A cysteine in a short loop between two helices marks the binding site on this target, an ANR family transcriptional regulator from Enterobacterales. The binder is a nanobody. All structures and binding changes described here are computed predictions, not experimental observations.

Target sequence: MDKYHQFARIAVKAECDECYLTALQFWQKSIKTKEGYLHREWVNKRIEMCKNKIARKQKNSYQFYAK

Starting nanobody: EVQLVESGGGVVQPGGSLRLSCAASGFTIRSYSMYWYRQAAGIERELIASISSRGTAFYVDSVKGRFTISRDNSENTMYLQMNSLRAEDTGLYYCAKDGPGDSDTDTDPFGISLVWGQGTLVTVSS

A model of the two together, with the target as the first chain:
Amino acid sequence: MDKYHQFARIAVKAECDECYLTALQFWQKSIKTKEGYLHREWVNKRIEMCKNKIARKQKNSYQFYAK
Amino acid sequence: EVQLVESGGGVVQPGGSLRLSCAASGFTIRSYSMYWYRQAAGIERELIASISSRGTAFYVDSVKGRFTISRDNSENTMYLQMNSLRAEDTGLYYCAKDGPGDSDTDTDPFGISLVWGQGTLVTVSS
């Protein structure tokens, strides 16, 4: 298993567990591999999704008590 | 307030073991993903292990099989058991929490921010 697939597998599992900082870091590691170029468009979409989930989680904790 | 305090660092010979602790206050660790980062001299701080709120552990290849992340919810403390230590494991070890530092307030405007401890130094030398 090449380095890209090793990192991507971990990133996917971390996303499934909603461990988005772990997922983000492993997606970032995957894009830096020589095979990451082949997957760059998809991986960049995963990176943005993880960043959005992290940002939303941080914002939503404030609004929880307003409801 | 949210606080993390690392302890358990020290000087150890190659092949030795250390157990790091991350005592948490101001939040319940079982509700959040928790992280161990390491920073060696001249290198950016890197994520080496994490544990999700569901209890799933993740490791980078350089520590997999040697380090074990765990938590004790009754002590509100996360641990990193480090076995078979190598010189390249030398560095500052930080624990971190995802999500906000205060459960009632918004987070750091720099985007992705973590609550960090002050770090504990691990030195592996022959």
């Amino acid at each position: 298993m090449d380095k890209y697939h090793q990192f991507a597998r971990i990133a996917v599992k971390a996303e499934c567990d909603e461990c988005y900082l772990t997922a983000l870091q492993f997606w970032q590691k995957s894009i830096k591999t020589k095979e990451g170029y082949l997957h760059r468009e998809w991986v960049n979409k995963r990176i943005e999704m993880c960043k959005n989930k992290i940002a939303r989680k941080q914002k939503n904790s404030y609004q929880f008590y307003a409801k | 307030e949210v606080q993390l305090v690392e302890s358990g660092g020290g000087v150890v010979q190659p092949g030795g073991s250390l157990r790091l602790s991350c005592a948490a206050s101001g939040f319940t660790i079982r509700s959040y993903s928790m992280y161990w980062y390491r920073q060696a001299a001249g290198i950016e701080r890197e994520l080496i292990a994490s544990i999700s709120s569901r209890g799933t552990a993740f490791y980078v290849d350089s520590v997999k099989g040697r380090f074990t992340i765990s938590r004790d919810n009754s002590e509100n403390t996360m641990y990193l058991q480090m076995n078979s230590l190598r010189a390249e494991d030398t560095g500052l070890y930080y624990c971190a929490k995802d999500g906000p530092g205060d459960s009632d307030t918004d987070t750091d405007p720099f985007g992705i921010s973590l609550v960090w401890g002050q770090g504990t130094l691990v030195t592996v030398s022959s």

Residues are numbered sequentially along each chain, not by an antibody scheme. Every mutation is made in the nanobody, on the best design so far, called the parent sequence. A variant replaces the parent sequence only if it ranks better.

## Variant 1

Q: In CDR2, Ser52 hydrogen-bonds to target Asp17 and rests against Asp17 and Cys19. What does p.Ser52Asn do?

A: Predicted binding is reduced, and no reliable pose emerges. Asparagine can also donate hydrogen bonds, but it may be too large here.

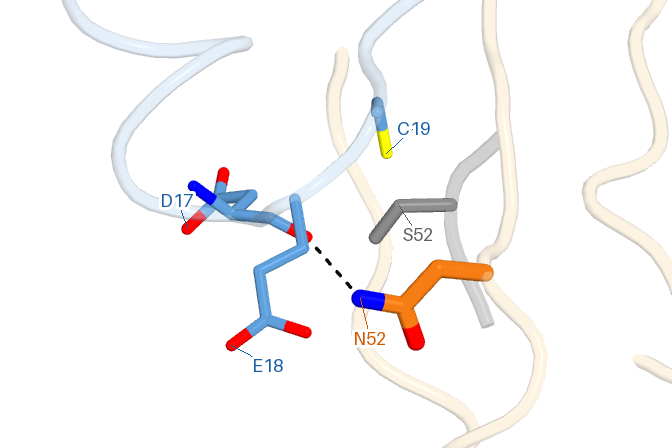
Close-up of p.Ser52Asn, with the old side chain gray, the new one orange, and target Asp17, Glu18 and Cys19 blue. In every panel, a dashed line is a polar contact in that particular model; the description keeps to bonds found in a majority of the models.

## Variant 2

Q: Phe58 in CDR2 lies against target Lys13, Ala14, Cys19 and Thr22. How does p.Phe58Arg fare?

A: It ranks worse, and its placement is uncertain. A flexible cation probably covers this largely nonpolar patch less well than a ring, particularly beside a lysine.

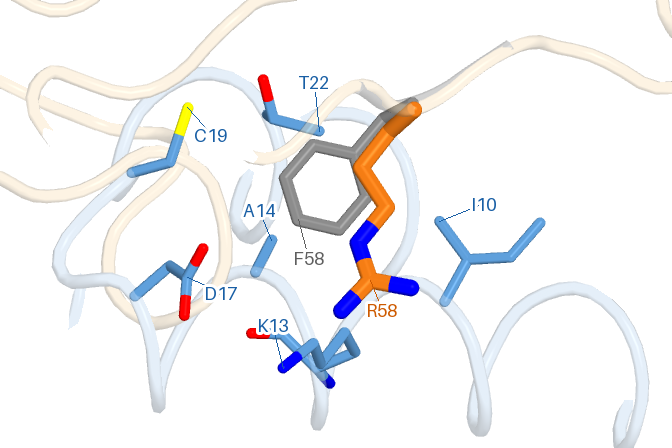
The p.Phe58Arg variant laid onto the parent's pose, with target Lys13, Ala14, Cys19 and Thr22.

## Variant 3

Q: Ser50 in CDR2 hydrogen-bonds to target Thr22. What follows from p.Ser50Asn?

A: Computed binding goes down. There is no dependable structure to inspect, but the longer amide may not suit the spacing of that bond.

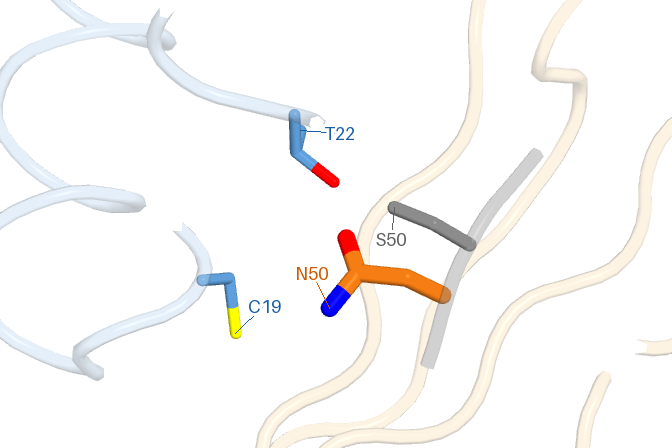
The p.Ser50Asn site with target Cys19 and Thr22.

## Variant 4

Q: Ser33 in CDR1 grazes target Glu18 and Cys19. What is the effect of adding a methyl group with p.Ser33Thr?

A: The variant is predicted to bind worse. Its pose is unresolved, so crowding against the target's loop is only a possible explanation.

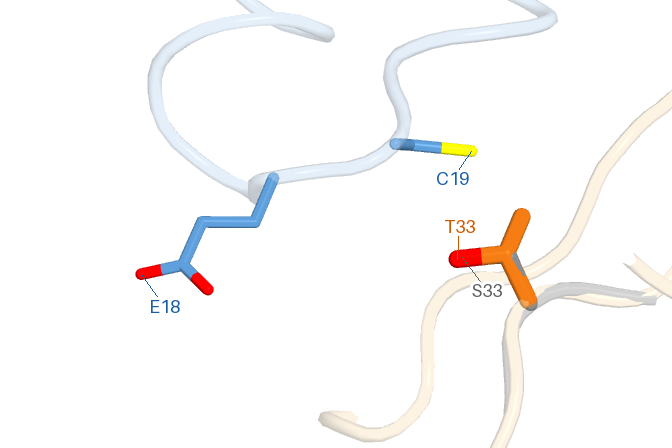
The p.Ser33Thr variant overlaid on the parent's pose, beside target Glu18 and Cys19.

## Variant 5

Q: Tyr35 in CDR1 sits against target Cys19 and Leu21. How does p.Tyr35Asp compare?

A: It ranks worse and cannot be placed reliably. Trading a broad ring for a short, charged group likely leaves these hydrophobic residues poorly covered.

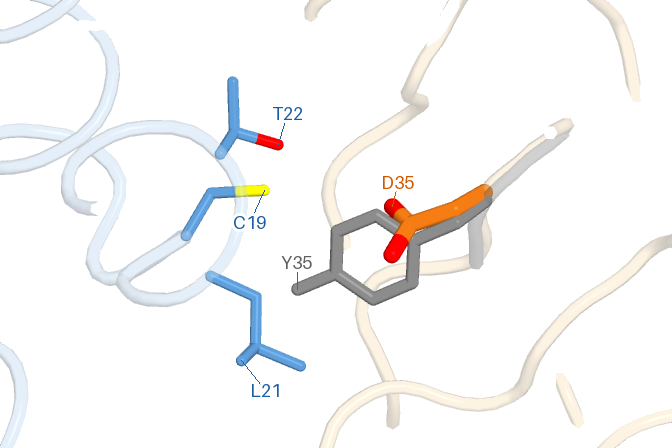
The p.Tyr35Asp variant laid onto the parent's pose, with target Cys19, Leu21 and Thr22.

## Variant 6

Q: What happens when p.Tyr35Ser replaces the same ring, next to target Cys19 and Leu21, with a small, neutral side chain?

A: Predicted binding is reduced, again without a trustworthy pose. Both replacements lose ground, which suggests that the missing ring matters regardless of charge.

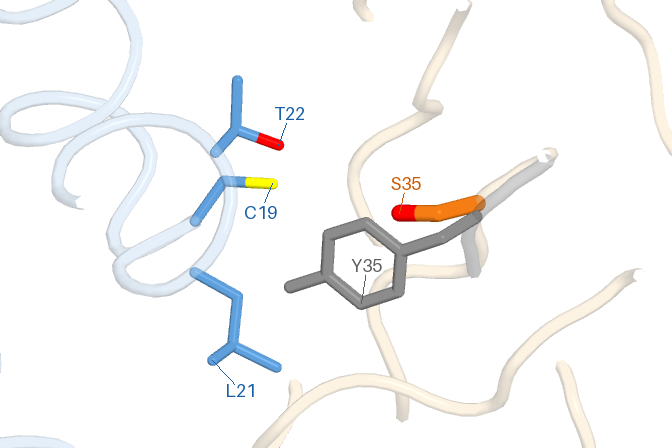
The p.Tyr35Ser variant overlaid on the parent's pose, near target Cys19, Leu21 and Thr22.

## Variant 7

Q: Asp98 in CDR3 forms a salt bridge with target Lys57. What does p.Asp98Leu do?

A: Computed binding goes up, and this becomes the parent sequence. Leu98 nestles against target Leu21, Ile54 and Gln58, while the backbones of nanobody Gly99 and Gly101 gain hydrogen bonds to target Gln58. Nonpolar packing and these bonds apparently outweigh the salt bridge.

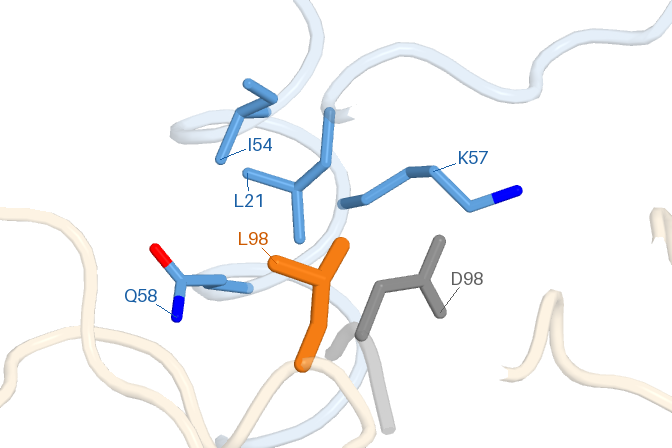
The p.Asp98Leu site with target Leu21, Ile54, Lys57 and Gln58.

## Variant 8

Q: Ser52 still touches and hydrogen-bonds to target Asp17. How does p.Ser52Leu fare?

A: It is predicted to bind far worse, with no well-defined pose. Leucine lacks the hydroxyl and probably pushes nonpolar bulk against the target's carboxylate.

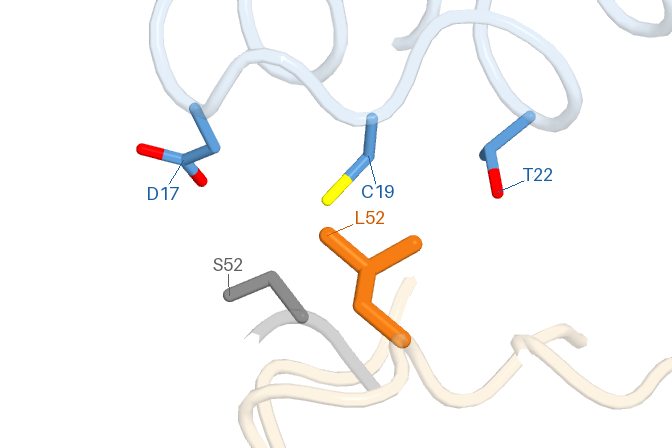
The p.Ser52Leu site with target Asp17, Cys19 and Thr22.

## Variant 9

Q: Leu98 contacts target Leu21, Ile54 and Gln58. What follows from p.Leu98Tyr?

A: Predicted binding is reduced. Tyr98 leans on target Lys57 instead, and nanobody Gly99 loses its backbone bond to target Gln58. The ring seems unable to settle where leucine does.

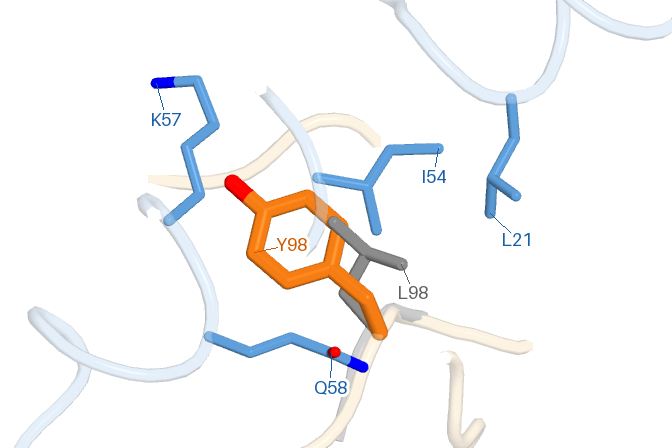
The p.Leu98Tyr site with target Leu21, Ile54, Lys57 and Gln58.

## Variant 10

Q: Ser113 in CDR3 hydrogen-bonds through its backbone to target Gln58. What is the effect of p.Ser113Ala?

A: Predicted binding is improved, and the mutation is carried forward alongside Leu98. Ala113 keeps the same bond, which needs no side-chain hydroxyl. The contacts do not explain the gain.

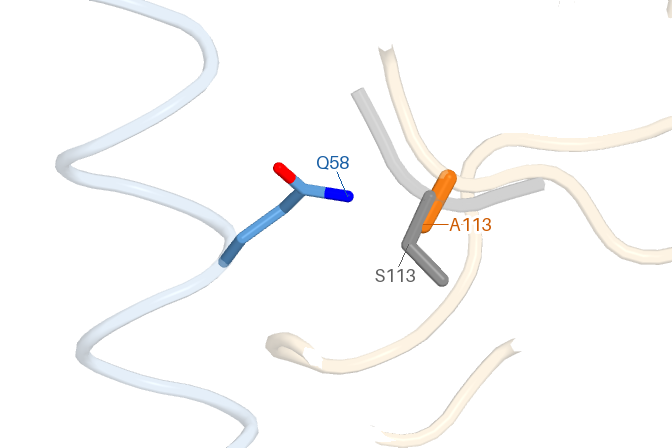
The p.Ser113Ala site beside target Gln58.

## Variant 11

Q: Ile112 in CDR3 presses against target Leu21 and Ile54. How does the switch to its isomer, p.Ile112Leu, rank?

A: It ranks far worse. The pose shifts, leaving Leu112 just brushing target Gln58. Nanobody Gly99 loses its bond to that glutamine, and nanobody Phe110 leaves target Leu24 and Gln28. Isoleucine's branching probably helps seat the whole loop.

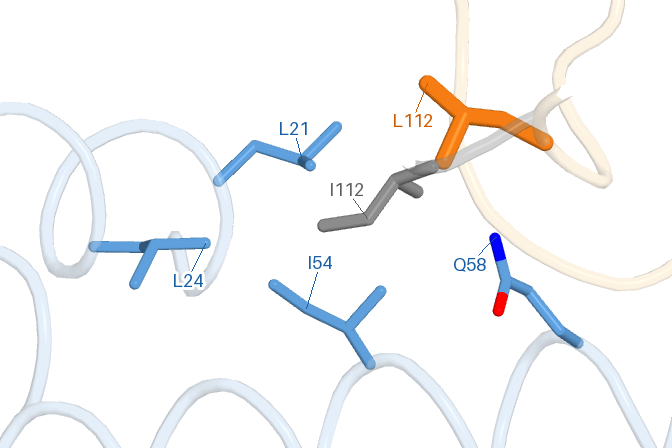
The p.Ile112Leu site with target Leu21, Leu24, Ile54 and Gln58.

## Variant 12

Q: In the current parent sequence, Leu98 touches target Ile54, Lys57 and Gln58. What does p.Leu98His do?

A: Computed binding goes down sharply, and the pose is uncertain. Together with aspartate and tyrosine, histidine suggests that this position prefers an aliphatic side chain to a polar group or a ring.

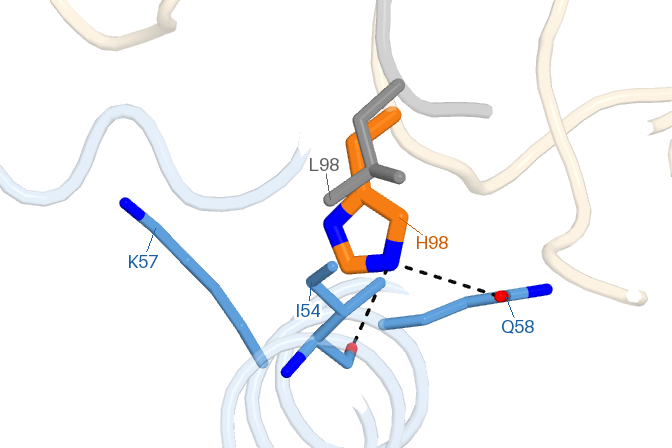
The p.Leu98His site with target Ile54, Lys57 and Gln58.

## Variant 13

Q: Ser52 contacts and hydrogen-bonds to target Asp17. What happens with p.Ser52Thr, which keeps a hydroxyl and adds a methyl?

A: The variant is predicted to bind far worse and has no convincing placement. A hydroxyl alone seems insufficient, perhaps because the added branch prevents it from aligning.

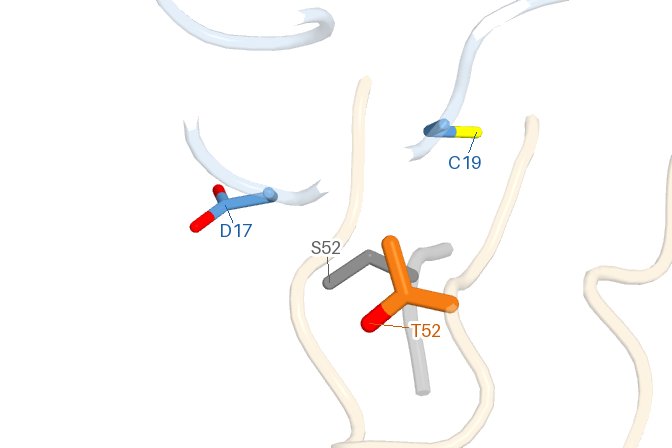
The p.Ser52Thr site with target Asp17 and Cys19.

## Variant 14

Q: Asp102 in CDR3 makes glancing contact with target Tyr62. How does p.Asp102Phe fare?

A: It ranks better, so Phe102 joins Leu98 and Ala113 in the parent sequence. The new ring has no consistent partner on the target, leaving the gain unexplained by contacts. Removing a charge might alter the loop's preferred shape.

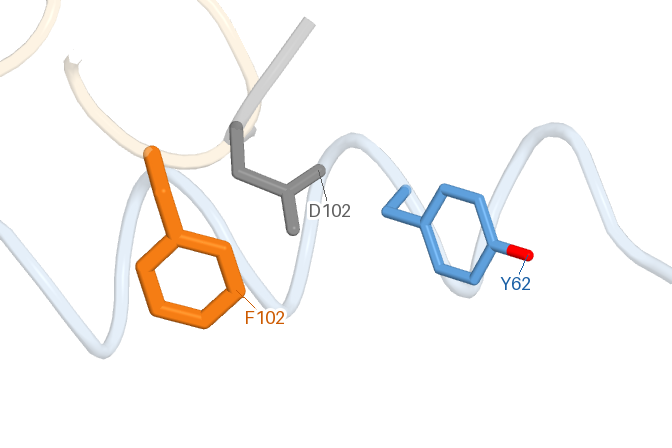
The p.Asp102Phe site with target Tyr62.

## Variant 15

Q: Phe110 in CDR3 lies along target Leu24, Gln25 and Gln28. What follows from p.Phe110Asp?

A: Predicted binding is reduced. Asp110 hydrogen-bonds to target Gln28, nanobody Arg54 gains contact with target Asp17, and nanobody Gly101 gains a backbone bond with target Gln58. However, nanobody Ser33 and Leu47 lose their packing against target Cys19 and Thr22, respectively, and nanobody Tyr35 loses its bond to the backbone of target Leu21. The new contacts apparently cannot make up for these and the missing ring.

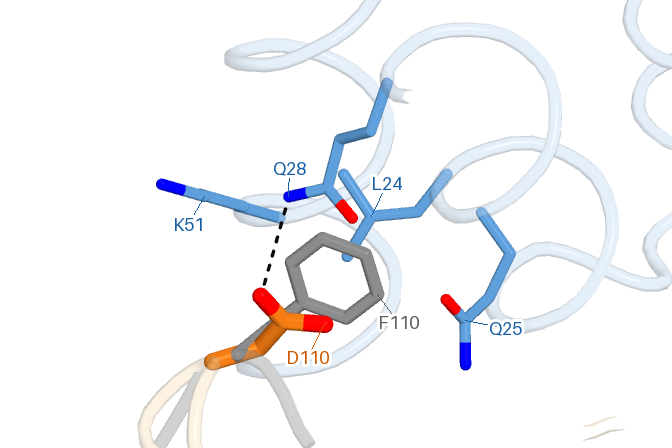
The p.Phe110Asp site with target Leu24, Gln25, Gln28 and Lys51.

## Variant 16

Q: Pro100 in CDR3 skims target Gln58. What is the effect of p.Pro100Gly?

A: Computed binding goes down. Gly100 lightly touches target Ser61 and Tyr62, nanobody Tyr35 loses its bond to the backbone of target Leu21, and nanobody Leu47 parts from target Thr22. Proline may hold the loop in a useful shape that flexible glycine does not maintain.

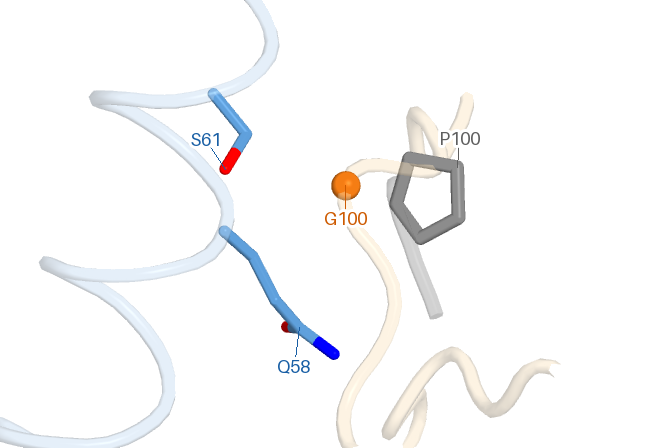
The p.Pro100Gly site with target Gln58 and Ser61.

## Variant 17

Q: With Phe102 now present, Ser52 still touches and hydrogen-bonds to target Asp17. How does p.Ser52Thr fare in this background?

A: It ranks worse, so serine stays. Thr52 rests against target Cys19 instead of bonding to Asp17, and nanobody Thr56 also loses its bond to that aspartate. Nanobody Phe110 gains contact with target Leu21, but nanobody Tyr35 loses its bond to that residue's backbone and nanobody Ser33 leaves target Cys19. The extra methyl probably disturbs a closely fitted hydrogen-bond network.

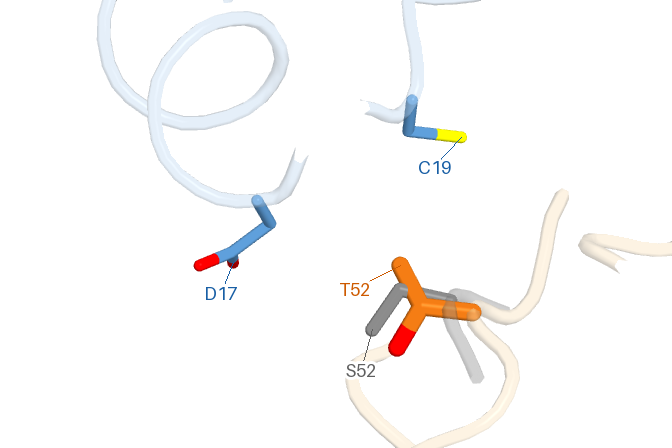
The p.Ser52Thr site beside target Asp17 and Cys19.

## What this target wants

The best design is variant 14, p.Asp98Leu/p.Asp102Phe/p.Ser113Ala. It ranks far better than the starting nanobody, and its interface is predicted with moderate confidence.

Final sequence: EVQLVESGGGVVQPGGSLRLSCAASGFTIRSYSMYWYRQAAGIERELIASISSRGTAFYVDSVKGRFTISRDNSENTMYLQMNSLRAEDTGLYYCAKLGPGFSDTDTDPFGIALVWGQGTLVTVSS

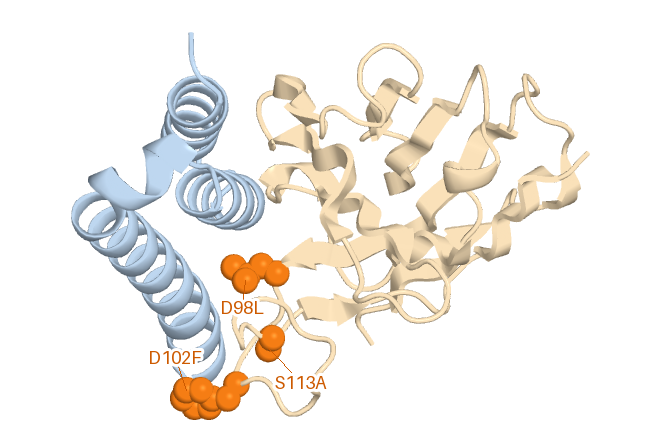
The final complex, with the target pale blue, the nanobody pale orange and the mutated side chains as orange spheres.

Around the target's cysteine loop, the predictions favor small hydroxyl side chains. Nanobody Ser52 and Thr56 bond to target Asp17, nanobody Ser50 to target Thr22, and nanobody Ser33 to the backbone of target Glu18. Aromatic rings are favored at nanobody Tyr35 and Phe58, which both touch target Cys19, and at Phe110, over target Leu24.

Near target Leu21 and Ile54, the predictions favor aliphatic side chains of particular shapes: leucine at nanobody position 98 and isoleucine at 112. The CDR3 backbone supplies the hydrogen bonds to target Gln58. In that loop, Pro100, Phe102 and Ala113 are also preferred to the alternatives tried, though direct contacts do not show why.

The predictions argue against enlarging the nanobody's serines at 33, 50 and 52, replacing its interface rings with polar or charged groups, putting histidine or tyrosine at 98, or loosening position 100 with glycine. Even serine to threonine or isoleucine to leucine can carry a large cost in predicted binding.